The target was dihydrofolate reductase from Enterobacterales: MIISLIAALTTNHIIGKKNVIPWYLPIDIKWFKYHTLYKPIIMGRKTFESIGKKPLLNRLNIVLSRNLLNNYNGVFIAENIDEALSLIQDAYEVMVIGGSEIYNVFLPRAQRLYLTYIHNMVEIDGDILFPDYDIREWKSIFNSFYKVREDCFCYLHFSILERY

The starting binder was a nanobody, numbered here sequentially along its chain: EVQVVESGGGLVQPGGSLRLSCAASGFSLSTGRAIIGWYRQAPGNQHERVAIISSGGTAFYPDSVKGRFTISRDNAKNTGYLQMNSLKSEDTAVYYCATFPRRYTGGKLNYWGQGTQVTVSS

Every structure and binding effect below came from computation, and none was measured.

The first mutant carried Arg103Ile in the binder's CDR3, replacing an arginine that had no consistent contact with the target. It ranked worse than the starting design, which remained the incumbent. The calculation could not place the mutant reliably on the target, so there were no contacts to explain the decline.

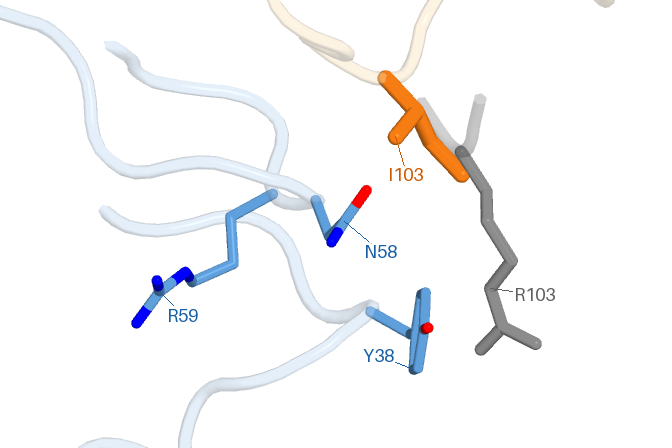
Arg103Ile near target Tyr38, Asn58 and Arg59, with the old side chain in gray, the new one in orange and target residues in blue. In every panel, a dashed line is a polar contact in that particular model; a bond that most other predictions lack is treated as absent in the text.

Arg33His changed a CDR1 arginine that only grazed the target's Asp90. The modelled interaction got stronger, and this mutant became the incumbent. His33 formed a hydrogen bond to Asp90, although the binder's Arg49 lost its packing against target Leu68. The shorter, less flexible histidine probably held a hydrogen-bond donor beside the carboxylate more steadily than arginine had.

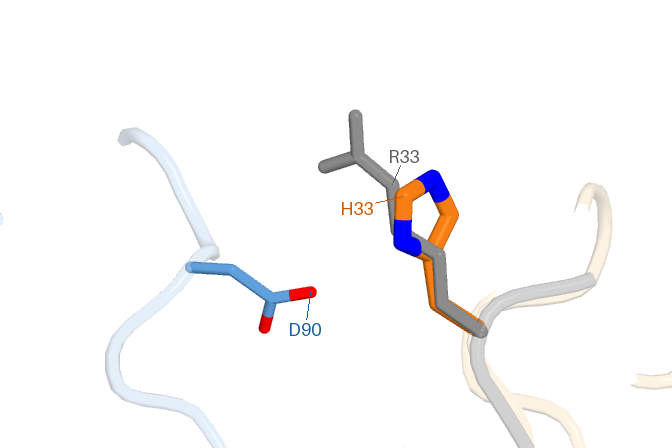
Arg33His beside the target's Asp90.

In CDR3, Pro101Phe replaced a proline that lay just within reach of target Leu60. The calculation strongly disfavored it and found no trustworthy binding arrangement. Proline restricts the backbone, so it may have been shaping the loop in a way that a bulky phenylalanine could not reproduce.

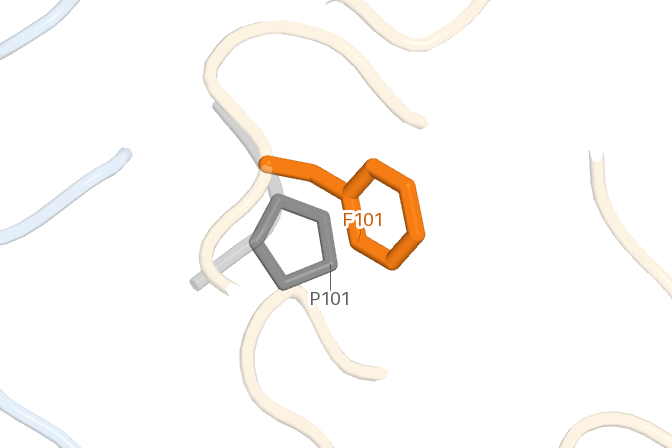
Pro101Phe, with no target residue close enough to be drawn.

Asn110Gln lengthened a CDR3 side chain that rested against target Gly74 and hydrogen-bonded to its backbone. Predicted affinity was higher, and the mutation was carried forward alongside His33. Gln110 kept the Gly74 contacts and added a hydrogen bond to target Asn73, suggesting that the extra methylene gave the amide a better reach along this loop. Elsewhere, binder Arg49 regained its contact with target Leu68, and binder Tyr104 settled against target Arg59, bonding to its backbone.

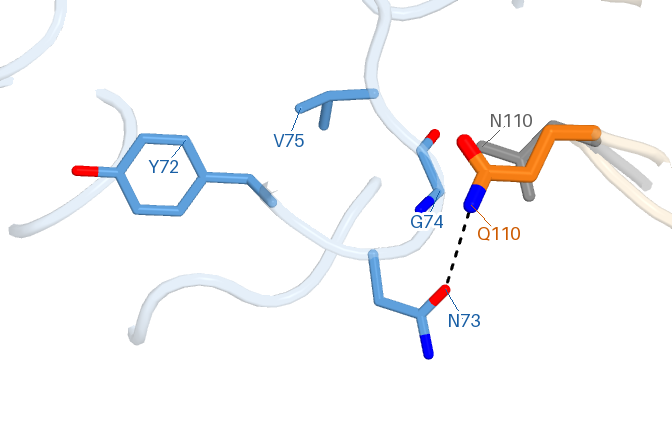
Asn110Gln alongside target Tyr72, Asn73, Gly74 and Val75.

Tyr104His altered that same CDR3 tyrosine, which lay against target Asn58 and Arg59 and made hydrogen bonds to the backbones of Arg59 and Leu60. The ranking was essentially unchanged, so the incumbent kept its tyrosine. Histidine preserved the packing but not the hydrogen bonds, and binder Trp112 lost touch with target Asn71. Those bonds apparently contributed little, as can happen when water is an equally good partner.

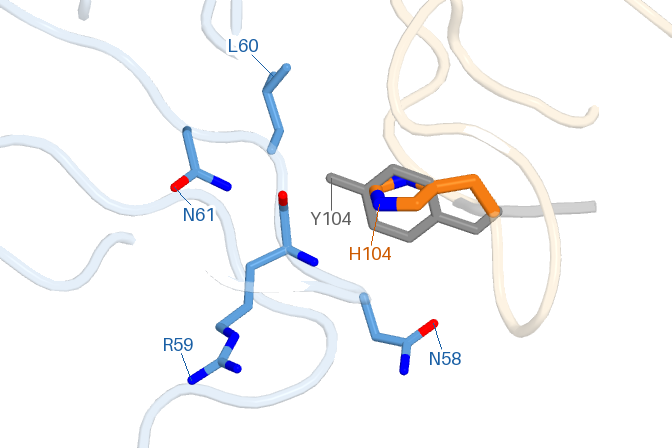
Tyr104His with target Asn58, Arg59, Leu60 and Asn61.

Phe100Arg put a positive charge in CDR3 where an aromatic ring had leaned on the target's Phe76. This mutant ranked far worse, and its position on the target was uncertain. A likely reason was that Phe76, on a target strand, offered a nonpolar surface with little to compensate arginine for shedding its surrounding water.

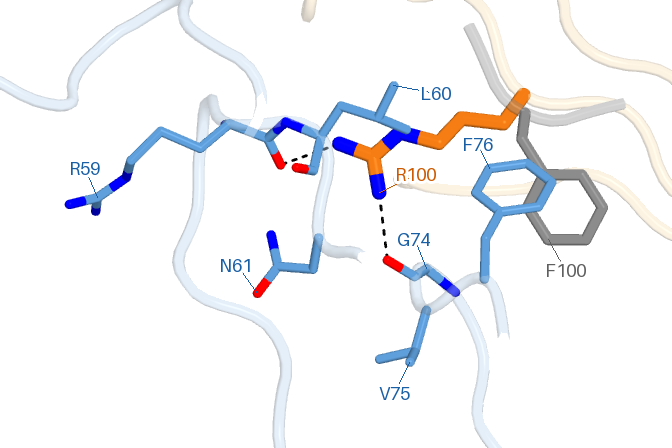
Phe100Arg among target residues including Leu60, Val75 and Phe76.

In CDR2, Ser54Asn enlarged a small residue sitting against Leu87 on a target helix. The modelled interface deteriorated sharply. Asn54 still touched Leu87 and even added a hydrogen bond to the backbone of target Ser86. However, binder Arg102 lost its packing with target Pro40 and Ala91, and binder Tyr104 lost its bond to the target's Leu60 backbone. The larger side chain may have nudged the nanobody out of position, gaining a local bond at the expense of the wider fit.

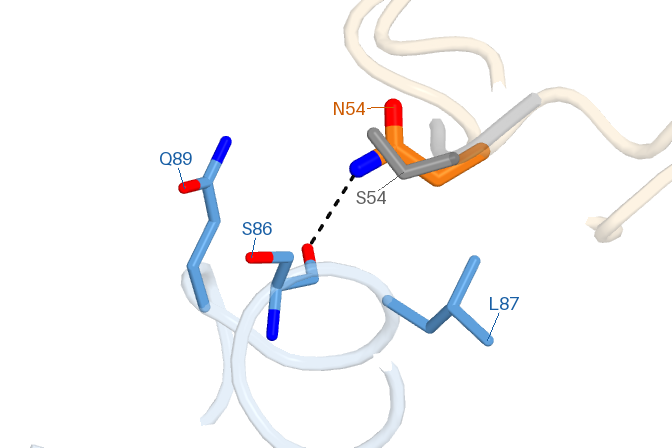
Ser54Asn next to target Ser86, Leu87 and Gln89.

Phe100His exchanged the CDR3 ring that contacted target Phe76 for a smaller, more polar one. Predicted affinity was lower than the incumbent's. Histidine still met Phe76, but binder Tyr104 lost its packing against target Arg59 and its backbone bonds to Arg59 and Leu60. Together with the arginine result, this suggested that position 100 needed a hydrophobic side chain, and that a ring shape alone was insufficient.

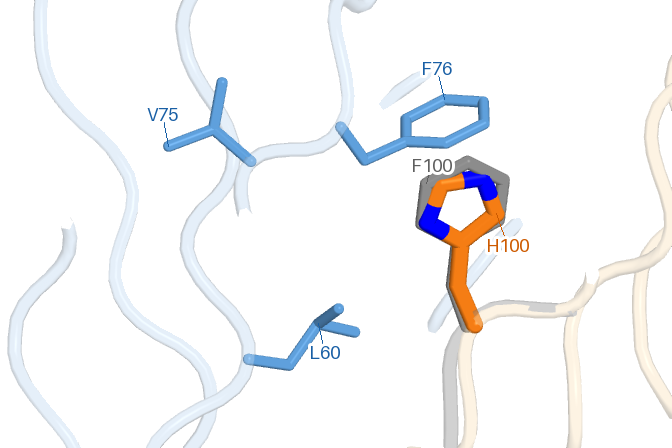
Phe100His with target Leu60, Val75 and Phe76.

Arg102Pro replaced a CDR3 arginine that formed a salt bridge with target Asp90 and lay against Pro40, Leu60 and Ala91. It was heavily disfavored by the calculation, which produced no dependable model of the complex. Proline removed most of the side chain's reach while also constraining the backbone, and either effect could have been responsible.

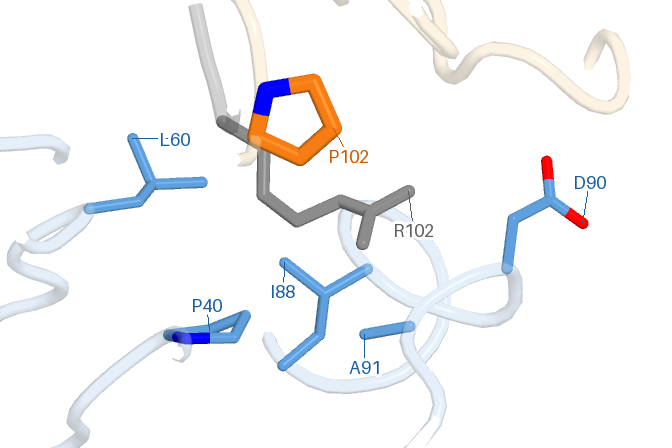
Arg102Pro amid target Pro40, Leu60, Ile88, Asp90 and Ala91.

With Gln110Phe, an aromatic ring took the place of the CDR3 amide that hydrogen-bonded to target Asn73 and the Gly74 backbone. The modelled interaction got weaker. Phe110 touched Asn73 and Gly74 but made no hydrogen bonds to them. Binder Ile35 also lost contact with target Phe76, as did binder Tyr104 with target Arg59. The target loop around Gly74 seemed to prefer a polar partner to added hydrophobic bulk.

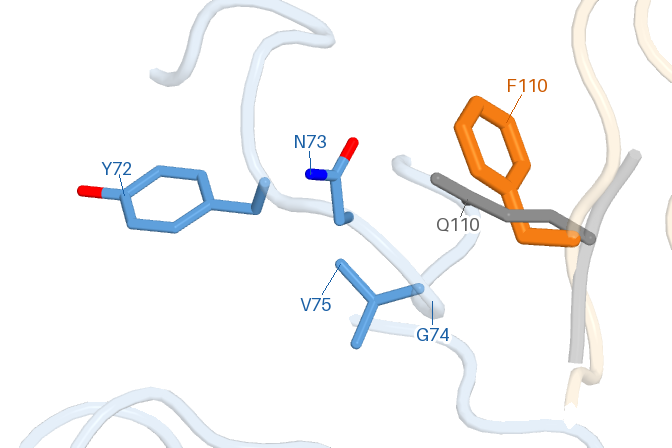
Gln110Phe beside the target stretch from Tyr72 to Val75.

His33Phe swapped the CDR1 histidine, which was hydrogen-bonded to target Asp90, for a nonpolar ring. Predicted affinity fell steeply. Phe33 found no stable contact with the target, binder Tyr104 lost its bond to the target's Leu60 backbone, and binder Trp112 came away from target Asn71. Histidine's advantage therefore probably lay in a well-placed ring nitrogen, since phenylalanine had no comparable donor to offer the aspartate.

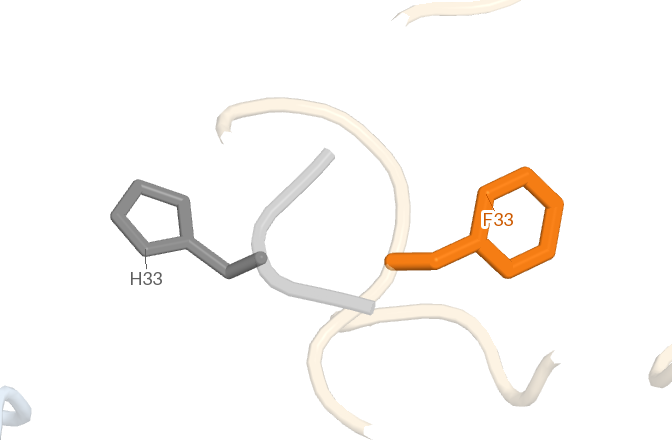
His33Phe, with the old binder laid onto the new pose and no target residue near enough to be drawn.

Ala34Ser added a hydroxyl to a CDR1 residue that made no sustained contact with the target. The mutant ranked far below the incumbent. Serine did not engage the target either, yet binder Phe60 lost its packing with target Leu87, binder Arg102 its packing with target Pro40, and binder Tyr104 its bond to the target's Leu60 backbone. Direct contacts could not explain the result, though the hydroxyl might have disturbed the way the nanobody's own loops fitted together.

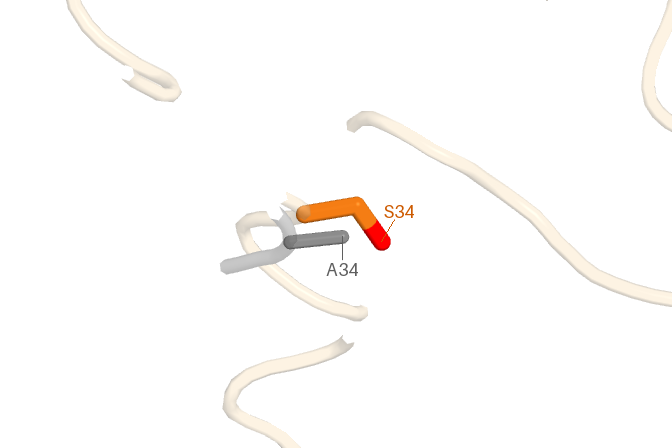
Ala34Ser, with no target residue within drawing range.

Arg102Ile put a branched hydrocarbon in place of the CDR3 arginine that paired with target Asp90 and touched Pro40, Leu60 and Ala91. The modelled interface improved, and Ile102 joined His33 and Gln110 in the incumbent. The salt bridge was gone, but isoleucine nestled against target Ile88, Asp90 and Ala91.

Its neighbors adjusted too. Binder His33 now rested against target Asp90, binder Phe100 reached target Leu60, and binder Arg103 bonded to the Asp90 backbone. In exchange, binder Ile52 lost contact with target Glu83, while binder Tyr104 gave up its packing with target Asn58 and its bond to the Arg59 backbone. The largely nonpolar site apparently valued compact packing above charge, which also made the missing salt bridge an unlikely sole explanation for the proline result.

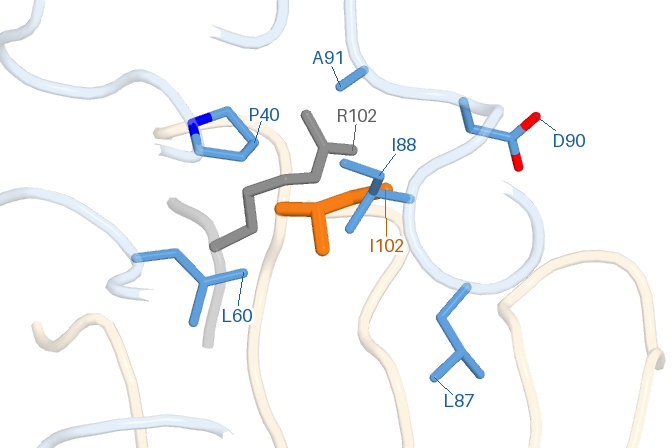
Arg102Ile among target Pro40, Leu60, Leu87, Ile88, Asp90 and Ala91.

Ile52Leu moved the branch point of a CDR2 side chain that touched target Phe76 and Leu87. Predicted affinity stayed about level, and Ile52 was retained. Leucine met the same partners, while binder Arg49 gained a salt bridge to target Glu79 and binder Gln110 gained packing with target Gly74. These additions brought no clear benefit, and the hydrophobic patch seemed to accept either isomer.

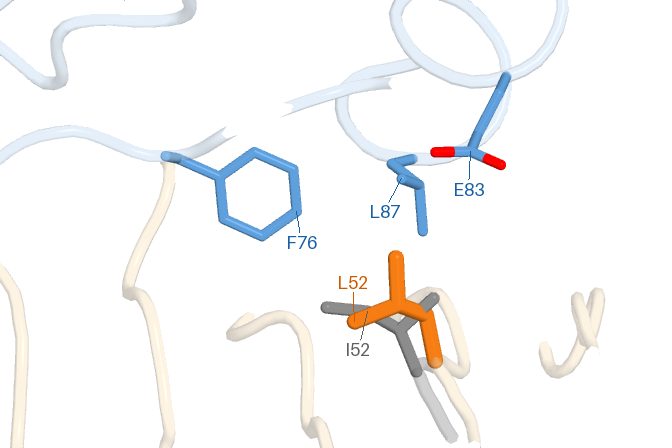
Ile52Leu with target Phe76, Glu83 and Leu87.

Leu109Tyr introduced a larger, hydroxyl-bearing side chain where a CDR3 leucine had rested on target Asn58 and Arg59. The calculation favored it, making this mutant the incumbent. Tyr109 kept those contacts, extended to target Tyr38 and Leu60, and hydrogen-bonded to the Tyr38 backbone. Binder Ile102 also gained packing with target Leu60, and binder Gln110 with target Gly74. Tyrosine probably suited the site because its ring covered more surface while its hydroxyl reached a polar backbone group.

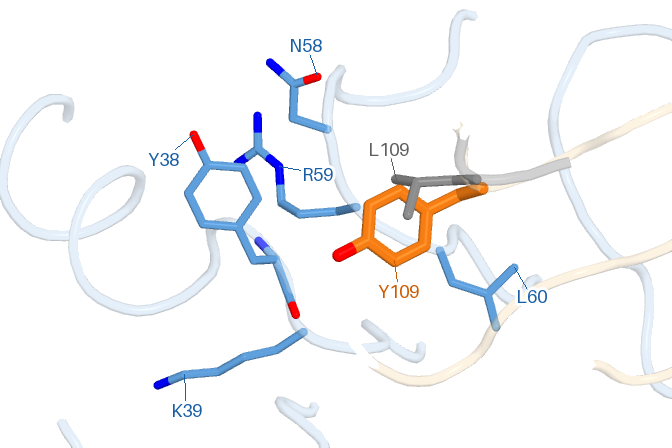
Leu109Tyr beside target Tyr38, Lys39, Asn58, Arg59 and Leu60.

Tyr109Ile then substituted an aliphatic residue for the tyrosine spanning target Tyr38, Asn58, Arg59 and Leu60. The modelled interaction weakened, so tyrosine stayed. Like the original leucine, isoleucine reached only Asn58 and Arg59. Binder Ile102 lost target Leu60, and binder Gln110 lost its packing and hydrogen bond with target Gly74. This reversal supported the idea that tyrosine's reach mattered, without separating the ring's contribution from the hydroxyl's.

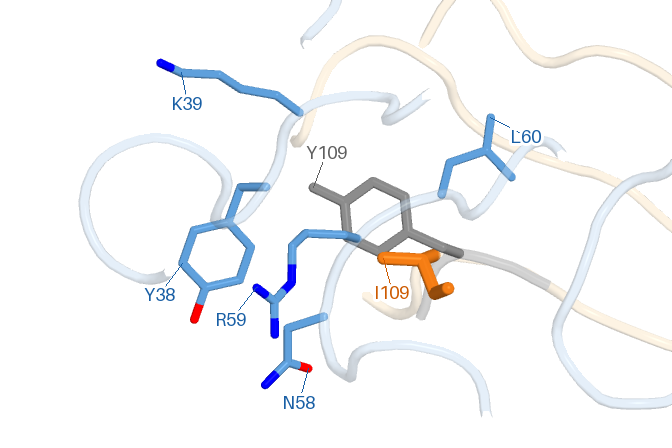
Tyr109Ile near target Tyr38, Lys39, Asn58, Arg59 and Leu60.

Ile102Phe enlarged the CDR3 residue seated against target Leu60, Ile88, Asp90 and Ala91. It ranked worse and was not kept. The ring held on to Leu60, Ile88 and Ala91 and reached target Pro40, but lost Asp90. Binder Tyr109 switched its hydrogen bond from the backbone of target Tyr38 to that of Asn58, while binder Tyr104 and Tyr39 lost their packing with target Tyr38 and Asn71, respectively. Phenylalanine may have been too bulky to fit without shifting its neighbors.

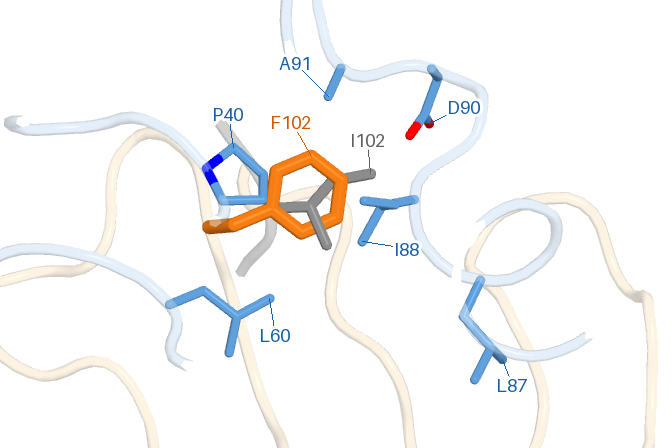
Ile102Phe amid target Pro40, Leu60, Leu87, Ile88, Asp90 and Ala91.

The best design overall was Arg33His/Arg102Ile/Leu109Tyr/Asn110Gln, which ranked far better than the starting nanobody and had a confidently predicted interface. Its sequence was: EVQVVESGGGLVQPGGSLRLSCAASGFSLSTGHAIIGWYRQAPGNQHERVAIISSGGTAFYPDSVKGRFTISRDNAKNTGYLQMNSLKSEDTAVYYCATFPIRYTGGKYQYWGQGTQVTVSS

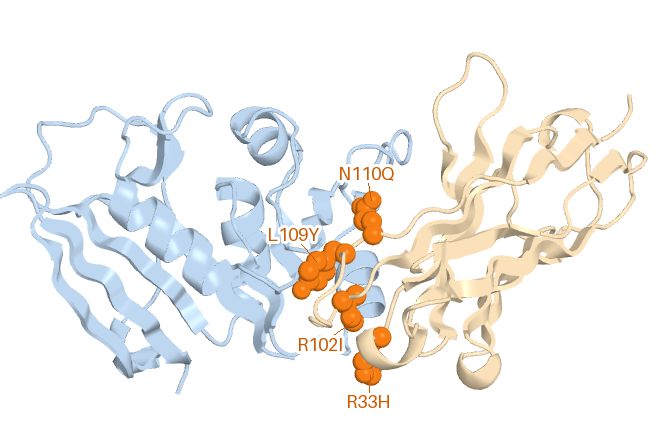
The whole final complex, with the target in pale blue, the binder in pale orange and the side chains that differ from the start as orange spheres.

Taken together, the predictions favored a binder that covered the target's Leu60, Phe76, Leu87, Ile88 and Ala91 with hydrophobic side chains of suitable size. That meant phenylalanine at binder position 100, a compact isoleucine at 102, and either isoleucine or leucine at 52. Around this center they favored well-placed hydrogen bonds, from His33 to target Asp90, from Tyr109 to the target's Tyr38 backbone, and from Gln110 to the target loop at Gly74. Binder Arg103, initially unengaged, ended up bonding to target Tyr92 and the Asp90 backbone. Binder Arg49 and Phe60 also met the target helix around Glu83, although no mutation tested their importance.

The calculations disfavored polar or charged replacements at binder position 100, nonpolar rings at 33 and 110, isoleucine at 103, a shorter aliphatic residue at 109, and proline or phenylalanine at 102. They also favored leaving the binder's small Ala34, Ser54 and Pro101 alone, since the larger replacement tried at each brought a steep fall in predicted affinity.